Side-chain substitutions in a minibinder directed at HutZ

The site considered here on HutZ, a heme utilization protein from Gammaproteobacteria, poses a problem of mixed chemistry. Its helices, strands and loops place aromatic and aliphatic side chains among acids and amides. A binder must cover the nonpolar groups without stripping water from polar ones and leaving them unpartnered.

The target sequence is: MTNQQQCQAFFASRKSLVLSTYNQAGLIETSAAPFVTDSEGYLYLFISELAQHTQNILGMLSETTTPPFSVSKHNGLVSCLLISDERETEQMFARERLSLQAIPRLVAKKEANYSIVLSLFEQQFGEVVQMLTSLPDFHLVQLTPESGGYVKGFGQAFRFEGCVCHALTPRRR

The starting design, a minibinder of 67 residues, is: HRRFSPARLRRLLRPFLRFVRRRRRRAKNPAEARRSGESLLYQFLAWFDAFDEDDPDVRRVLREIRR

The two are predicted to dock like this:
């Protein structure tokens, strides 16, 4: 397998991610969220307003649309980490992992891809998703990857810009 | 504006319990129904990134699932 194919296989094997977001006080908060991907290279979160990371993302998006634009520490980005389980790895420092910075956007219920993406969530996580979609406090968030890194093992680190796992370059010096 | 309101979680647990009860009719036996319902409750709570086993409403729902 090529490095790209191995990265893509790892990415496809993940069902949840570690998410880092800035809260309103400017502090970083780290959480976990289920996610799905589509064939166009986007990630999606389906997250409730009860969760702090949802409030942080909504707050971020409100800032970027309210004139005058404020300069903020997050620069319109959230950070994601996908990492293999410690119990699956003989050497914890060689854990396979994928990190990325992404631009969040709300997907409105009227958009053509809304129901398509929710069906992907249902396929992956089961019928509980049907019940969640009837609740008013859930939001579908599209994440557009901007840049990131892939570590497949000890001494093997790569970076990418744009599409996850595409055009991997070795990390230099 | 409240983010972790116990009243909001309680209101969501009612439709959740109805969902679990409908699904129990498809289980092969009572033990499978209980395990499936417990798994669904933990999945449900995880979607909110809010989990408290000591919450009285969560405990009540869990007891109902286990009966």
């Amino acid at each position: 397998m090529t490095n790209q194919q191995q990265c893509q296989a790892f990415f496809a094997s993940r069902k949840s991610l570690v998410l880092s977001t800035y809260n309103q006080a400017g502090l970083i908060e780290t959480s976990a969220a289920p996610f799905v991907t589509d064939s166009e290279g986007y990630l999606y979160l389906f997250i409730s307003e009860l969760a702090q990371h949802t409030q942080n993302i909504l707050g971020m998006l409100s800032e970027t649309t309210t004139p005058p634009f404020s300069v903020s520490k997050h620069n319109g980005l959230v950070s994601c980490l996908l990492i293999s389980d410690e119990r699956e790895t003989e050497q914890m420092f060689a854990r396979e992992r994928l990190s990325l910075q992404a631009i969040p956007r709300l997907v409105a219920k009227k958009e053509a891809n809304y129901s398509i993406v929710l069906s992907l969530f249902e396929q992956q996580f089961g019928e509980v998703v049907q019940m969640l979609t009837s609740l008013p406090d859930f939001h579908l968030v599209q994440l557009t990857p901007e840049s990131g890194g892939y570590v497949k093992g000890f001494g093997q680190a790569f970076r990418f810009e744009g599409c996850v796992c595409h055009a991997l370059t070795p990390r230099r010096r | 504006h409240r983010r972790f309101s116990p009243a909001r979680l309680r209101r969501l647990l009612r439709p959740f319990l109805r969902f679990v009860r409908r699904r129990r009719r498809r289980a092969k036996n009572p033990a499978e129904a209980r395990r499936s319902g417990e798994s669904l409750l933990y999945q449900f709570l995880a979607w909110f990134d809010a989990f408290d086993e000591d919450d009285p409403d969560v405990r009540r729902v869990l007891r109902e699932i286990r009966r």

Nothing is measured in the laboratory: a predictive model supplies both the structures and the outcomes. Each variant is built on, and compared with, the best design so far, called the reference.

The first variant, F48V, is more likely to bind than the starting design, by the model. The starting design has no reliable placement on the target, so there are no earlier contacts to compare. Val48, in the binder's second helix, now rests against the target's Ser48, Leu50 and Phe138. A compact, branched side chain plausibly fits where a phenyl ring is too bulky. This variant becomes the reference.

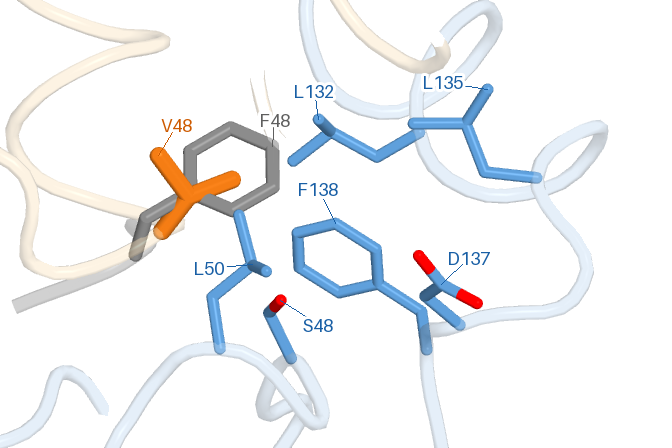
F48V near the target's Ser48, Leu50 and Phe138, with the old side chain gray, the new one orange and target residues blue. In every panel, a dashed line is a polar contact in that particular model; the text goes by what most predictions agree on, which may be fewer bonds.

F16Y+R23E comes out far behind in the prediction and is discarded. In the reference, the binder's first helix lays Phe16 against the target's Met131 and pairs Arg23 with its Glu127. The variant can no longer be placed with confidence. A hydroxyl beside methionine and an acid facing another acid are both possible causes, and the pair does not separate them.

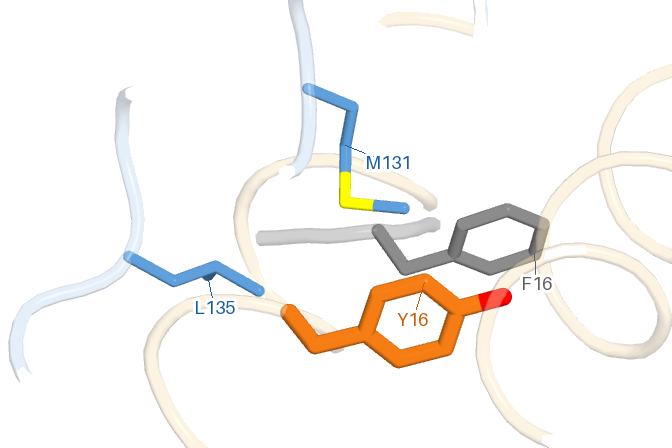
Substitution F16Y, with the target's Met131 and Leu135.

With W47L, the binder is much less likely to bind, by the model. Trp47 of its second helix occupies a hydrophobic pocket formed by the target's Pro34, Phe46, Phe121, Phe125, Leu132 and Phe138. With leucine there, no dependable complex is predicted. Since this is the only substitution, nonpolar character is evidently insufficient, and the pocket probably needs the broad indole ring. Tryptophan stays.

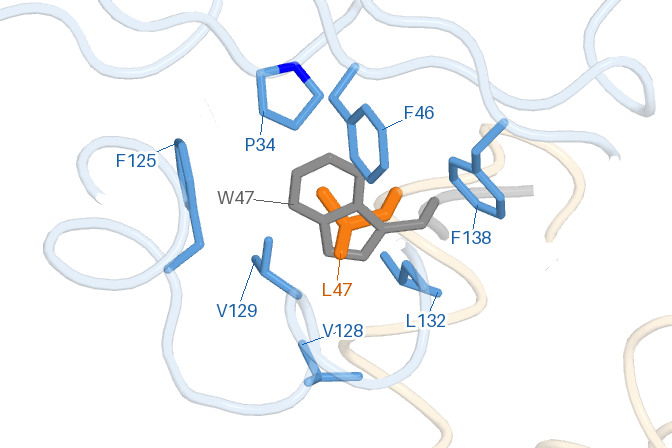
Substitution W47L among the target's Pro34, Phe46, Phe125, Leu132 and Phe138.

R8H+W47M falls behind in the prediction and is not kept. The binder's Met47 still reaches the target's Pro34, Phe46 and Leu132, but loses Phe121, Phe125 and Phe138. In the first helix, His8 trades arginine's salt bridge to target Glu49 for a hydrogen bond to target Asp137. An underfilled pocket would agree with the leucine result, although the lost charge pair may also contribute.

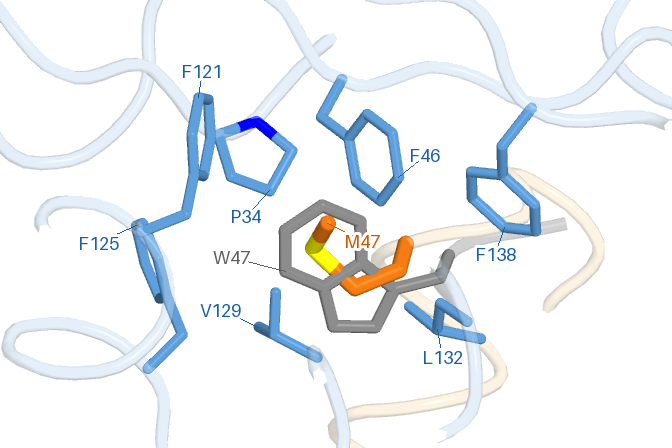
Substitution W47M, with the target's Pro34, Phe46, Phe121, Phe125, Leu132 and Phe138.

R23K+S36H comes out ahead in the prediction. The binder's Lys23 preserves the salt bridge that arginine made with target Glu127, while His36, replacing a second-helix serine with no consistent partner, hydrogen-bonds to the same acid. The binder's Trp47 also gains contact with target Val129. Engaging one carboxylate from both helices may steady the complex, though neither substitution is tested alone. Both enter the reference.

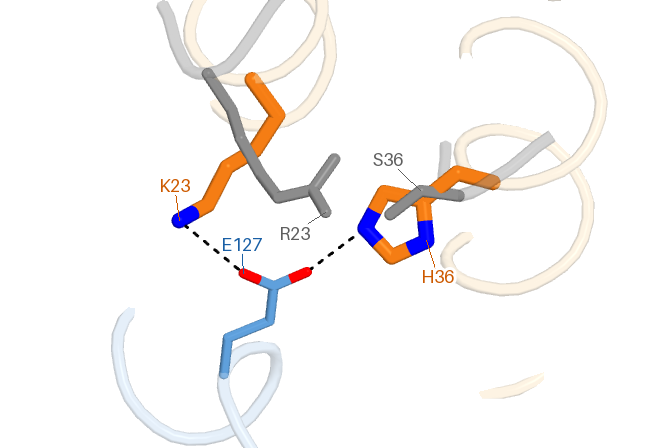
Substitutions R23K+S36H, with the target's Glu127.

The model rates F4Y+L40F as far less likely to bind. Tyr4, in a loop near the binder's N-terminus, touches target Leu50 just as phenylalanine did. Phe40, in the second helix, keeps leucine's contact with target Glu127 and adds Val128, but the binder's His36 loses its hydrogen bond to Glu127. The larger ring may disturb this polar arrangement, although the tyrosine cannot be excluded. Neither is retained.

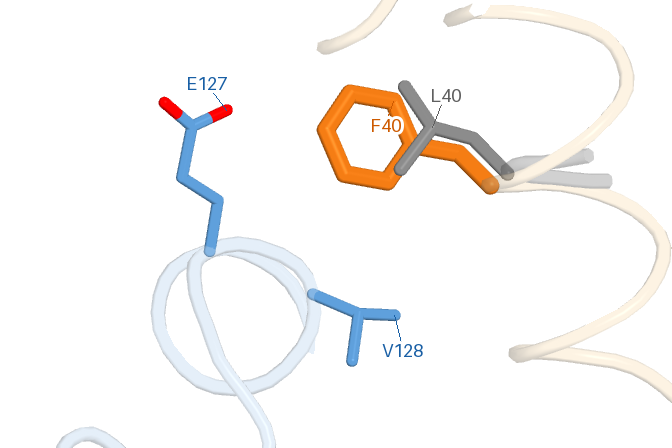
Substitution L40F beside the target's Glu127 and Val128.

P15A leaves the prediction essentially level. Pro15, in the binder's first helix, lies against target Leu135, which the smaller alanine only grazes. Elsewhere, the binder's Phe19 gains target Gln130, and its Trp47 gains Val128 and a hydrogen bond to the backbone of target Phe46. The proline contact appears dispensable, or is offset by these adjustments. The reference keeps proline.

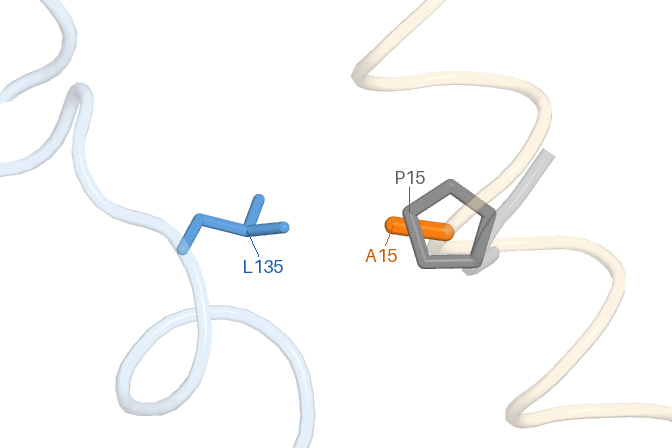
Substitution P15A next to the target's Leu135.

R3W+F16M makes binding more likely, by the model. The binder's loop residue Arg3 touched target Gln52, whereas Trp3 finds no lasting partner. Met16 keeps phenylalanine's contact with target Met131 and extends to Leu135, and the binder's Leu12, Phe19 and Leu40 pick up the target's Pro136, Gln130 and Met131, respectively. A flexible methionine may let the helices settle against this surface, but its share of the gain is uncertain. Both substitutions are carried forward.

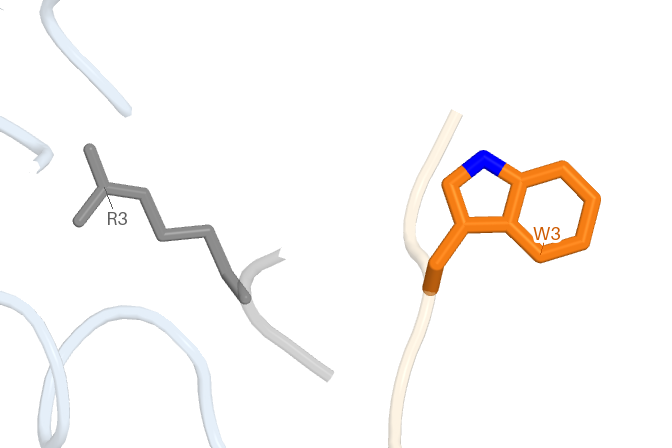
Substitution R3W, with the old binder laid onto the new pose and no target residue near enough to be drawn.

For R8Q+L12I, the predicted likelihood of binding hardly moves. The binder's Gln8 gives up the salt bridge to target Glu49, which the binder's Arg11 takes over. Ile12, also in the first helix, leaves the target's Leu135 and Pro136 for Leu50 while keeping Asp137. The nearby arginine may compensate for the missing charge. The reference is unchanged.

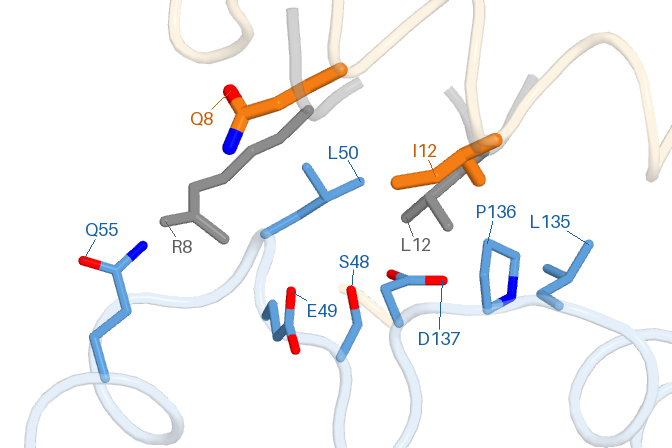
Substitutions R8Q+L12I, with the target's Glu49, Leu50, Leu135, Pro136 and Asp137.

F19L+F44L ends far behind in the prediction and is dropped. In the binder's first helix, Phe19 covered the target's Gln130 and Met131, while Leu19 merely brushes Glu127. In the second, Phe44 reached the target's Leu50, Leu135 and Phe138, while Leu44 meets only Met131. Replacing both rings with smaller side chains probably leaves too much of the surface uncovered.

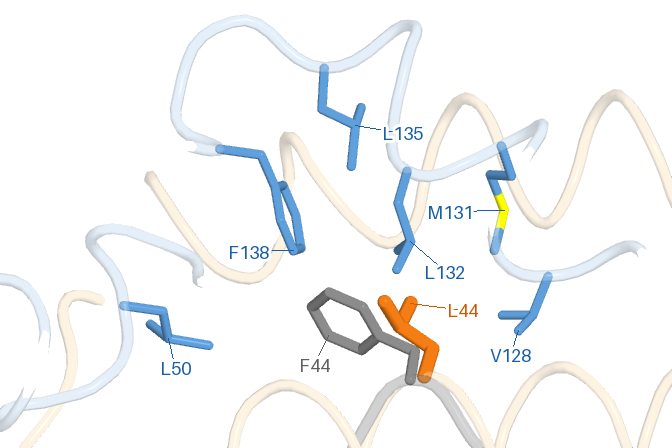
Substitution F44L, with the target's Leu50, Met131, Leu135 and Phe138.

F19M+H36E is also much less likely to bind, by the model. The binder's Met19 holds on to target Met131 but loses Gln130. Its Glu36 makes no stable contact, forfeiting histidine's hydrogen bond to target Glu127. Repulsion between the acids is a reasonable inference, and the missing ring at position 19 may add to the cost. The variant is set aside.

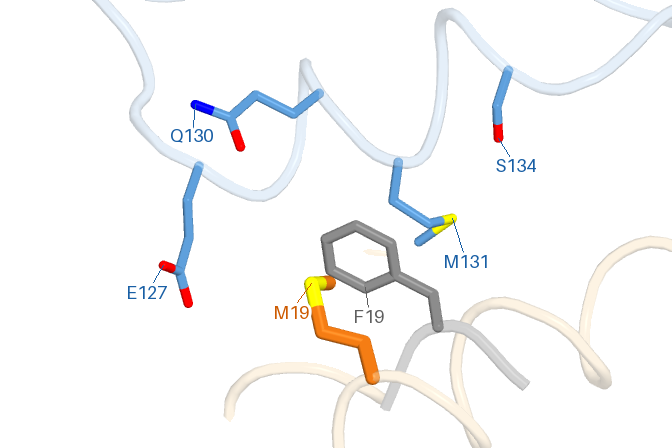
Substitution F19M near the target's Glu127, Gln130 and Met131.

F19Y+D49I trails the reference by a wide margin in the prediction. Previously the binder's Phe19 lay on the target's Gln130 and Met131, and its loop residue Asp49 scarcely reached the target's Ser31 and Ala32. Now the model finds no convincing arrangement. The added hydroxyl may fit poorly, or isoleucine may alter the loop, but the contacts cannot decide. Neither substitution is adopted.

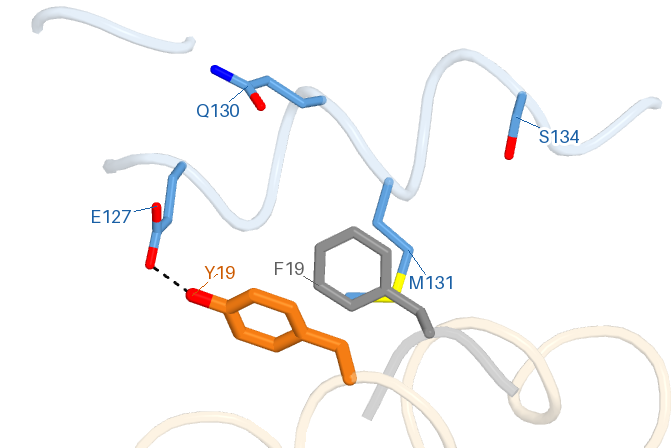
Substitution F19Y, with the target's Gln130, Met131 and Ser134.

L12I+F51I moves ahead in the prediction and becomes the reference. The binder's Ile12 again exchanges the target's Leu135 and Pro136 for Leu50. Ile51, replacing a loop phenylalanine with no regular contact, also meets that leucine, and the binder's Trp3 now packs against it and hydrogen-bonds to its backbone. Nonpolar side chains gathering around target Leu50 could explain the gain. The earlier neutral variant containing L12I points toward F51I, without isolating it.

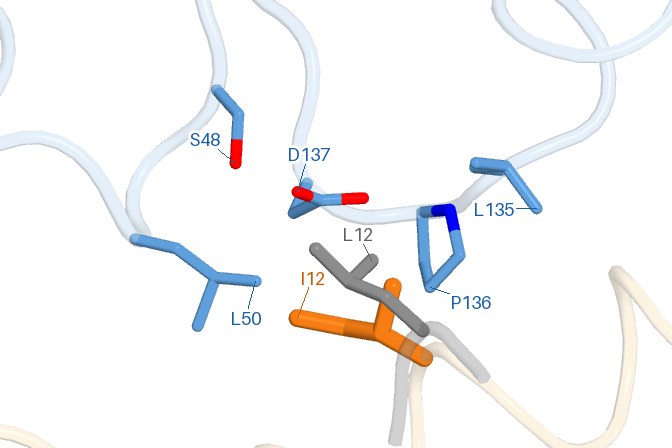
Substitution L12I among the target's Leu50, Leu135, Pro136 and Asp137.

K23I+F44Y is about as likely to bind as the reference, by the model. The binder's Ile23 loses the salt bridge to target Glu127. Its Tyr44 retains phenylalanine's contacts with the target's Leu132, Leu135 and Phe138 and adds Met131. Either both changes are tolerated or better packing offsets the lost charge pair, so that bridge does not appear essential. The reference stands.

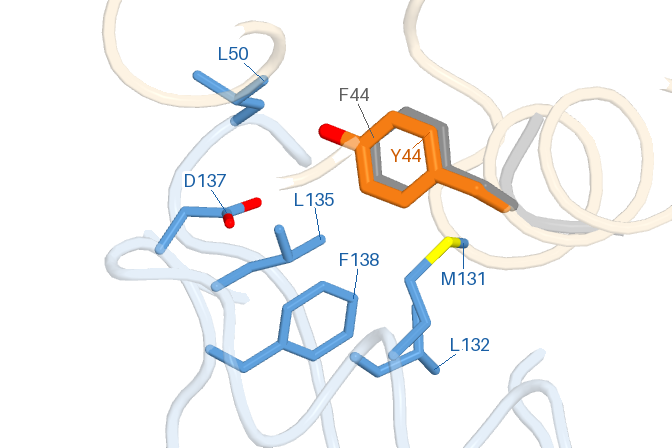
Substitution F44Y, with the target's Met131, Leu132, Leu135 and Phe138.

F44L, this time alone, comes out behind in the prediction. The binder's Leu44 keeps target Leu135 but loses Leu132 and Phe138, and the neighboring Trp47 loses target Phe138 as well. This isolates a cost of removing the ring, which probably both covers the surface and supports the tryptophan. Leucine is not adopted.

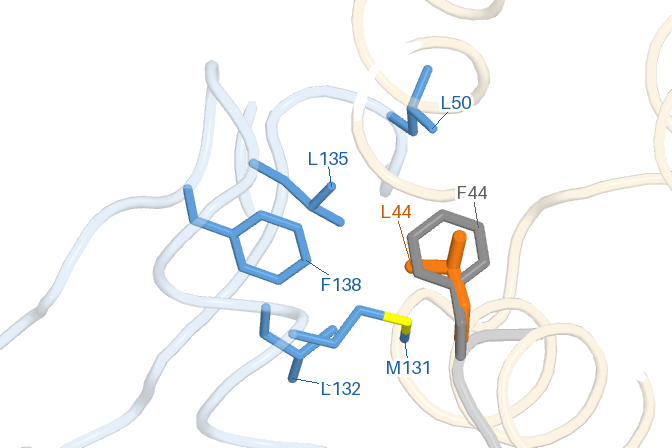
Substitution F44L beside the target's Leu132, Leu135 and Phe138.

By the model, R8Q+F44W is more likely to bind. The binder's Arg8 was by now only skimming the target's Glu49, Leu50 and Gln55, and Gln8 has no steady partner. Trp44 keeps target Leu132 and trades Leu135 and Phe138 for Leu50 and Met131, while the binder's Val48 regains Phe138. The wider ring, spanning a target loop and helix, is the likelier source of the gain, though it is not tested alone. Both substitutions join the reference.

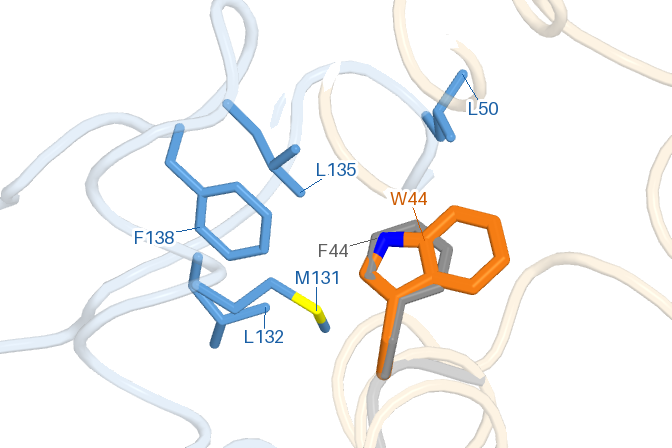
Substitution F44W, with the target's Leu50, Met131, Leu132 and Phe138.

W44V+W47Y drops far behind in the prediction and is rejected. The binder's Val44 keeps the target's Met131 and Leu132 but no longer reaches Leu50. Tyr47 preserves the hydrogen bond to the backbone of target Phe46, yet loses the target's Phe121, Phe125, Val128 and Val129. The penalty cannot be apportioned, but it agrees with earlier losses on shrinking either side chain.

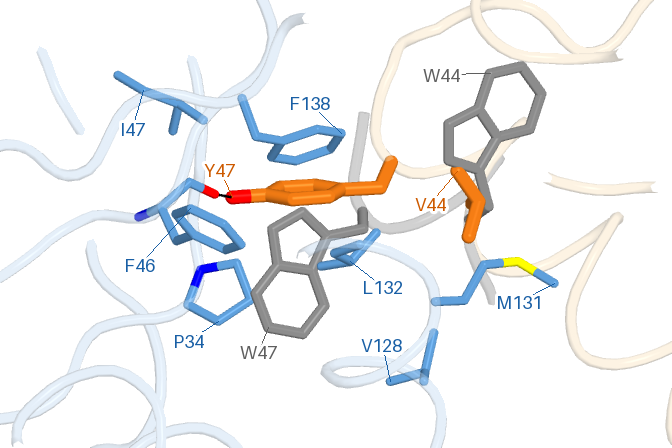
Substitutions W44V+W47Y, with the target's Pro34, Phe46, Val128, Met131, Leu132 and Phe138.

The best design overall is therefore the reference established by R8Q+F44W, which carries R3W+R8Q+L12I+F16M+R23K+S36H+F44W+F48V+F51I. It comes out far ahead of the starting design in the prediction, and its interface is modelled with confidence.

Its sequence is: HRWFSPAQLRRILRPMLRFVRRKRRRAKNPAEARRHGESLLYQWLAWVDAIDEDDPDVRRVLREIRR

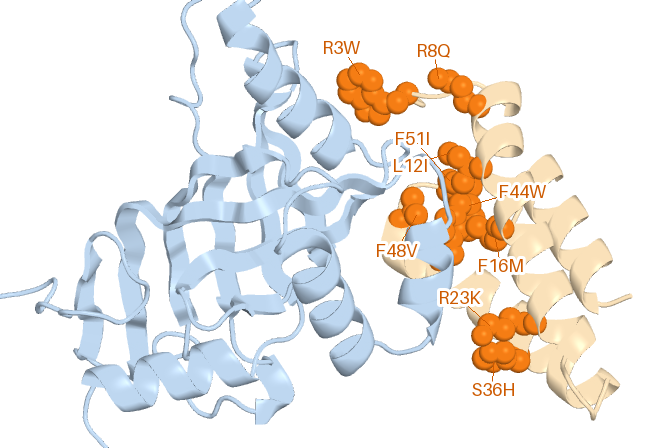
The whole final complex, with the target pale blue, the binder pale orange and the side chains that differ from the start as orange spheres.

For this target, the predictions favor a hydrophobic center supplied by the binder's second helix. Tryptophan at position 47 fills the pocket lined by the target's Pro34, Phe121, Phe125, Val128, Val129, Leu132 and Phe138. Position 44 suits a large aromatic side chain, with tryptophan in the best design, and position 48 suits compact valine over phenylalanine. Around this center, on evidence from paired substitutions, the model favors binder Met16 and Phe19 over target Met131, binder Ile12 against target Leu50, and binder Lys23 and His36 toward target Glu127, although the lysine appears replaceable.

The predictions chiefly disfavor smaller side chains at binder positions 44 and 47. Less certainly, because other substitutions accompany them, they also disfavor replacing the binder's Phe19, enlarging its Leu40, or placing an acid at position 23 or 36, facing the target's Glu127.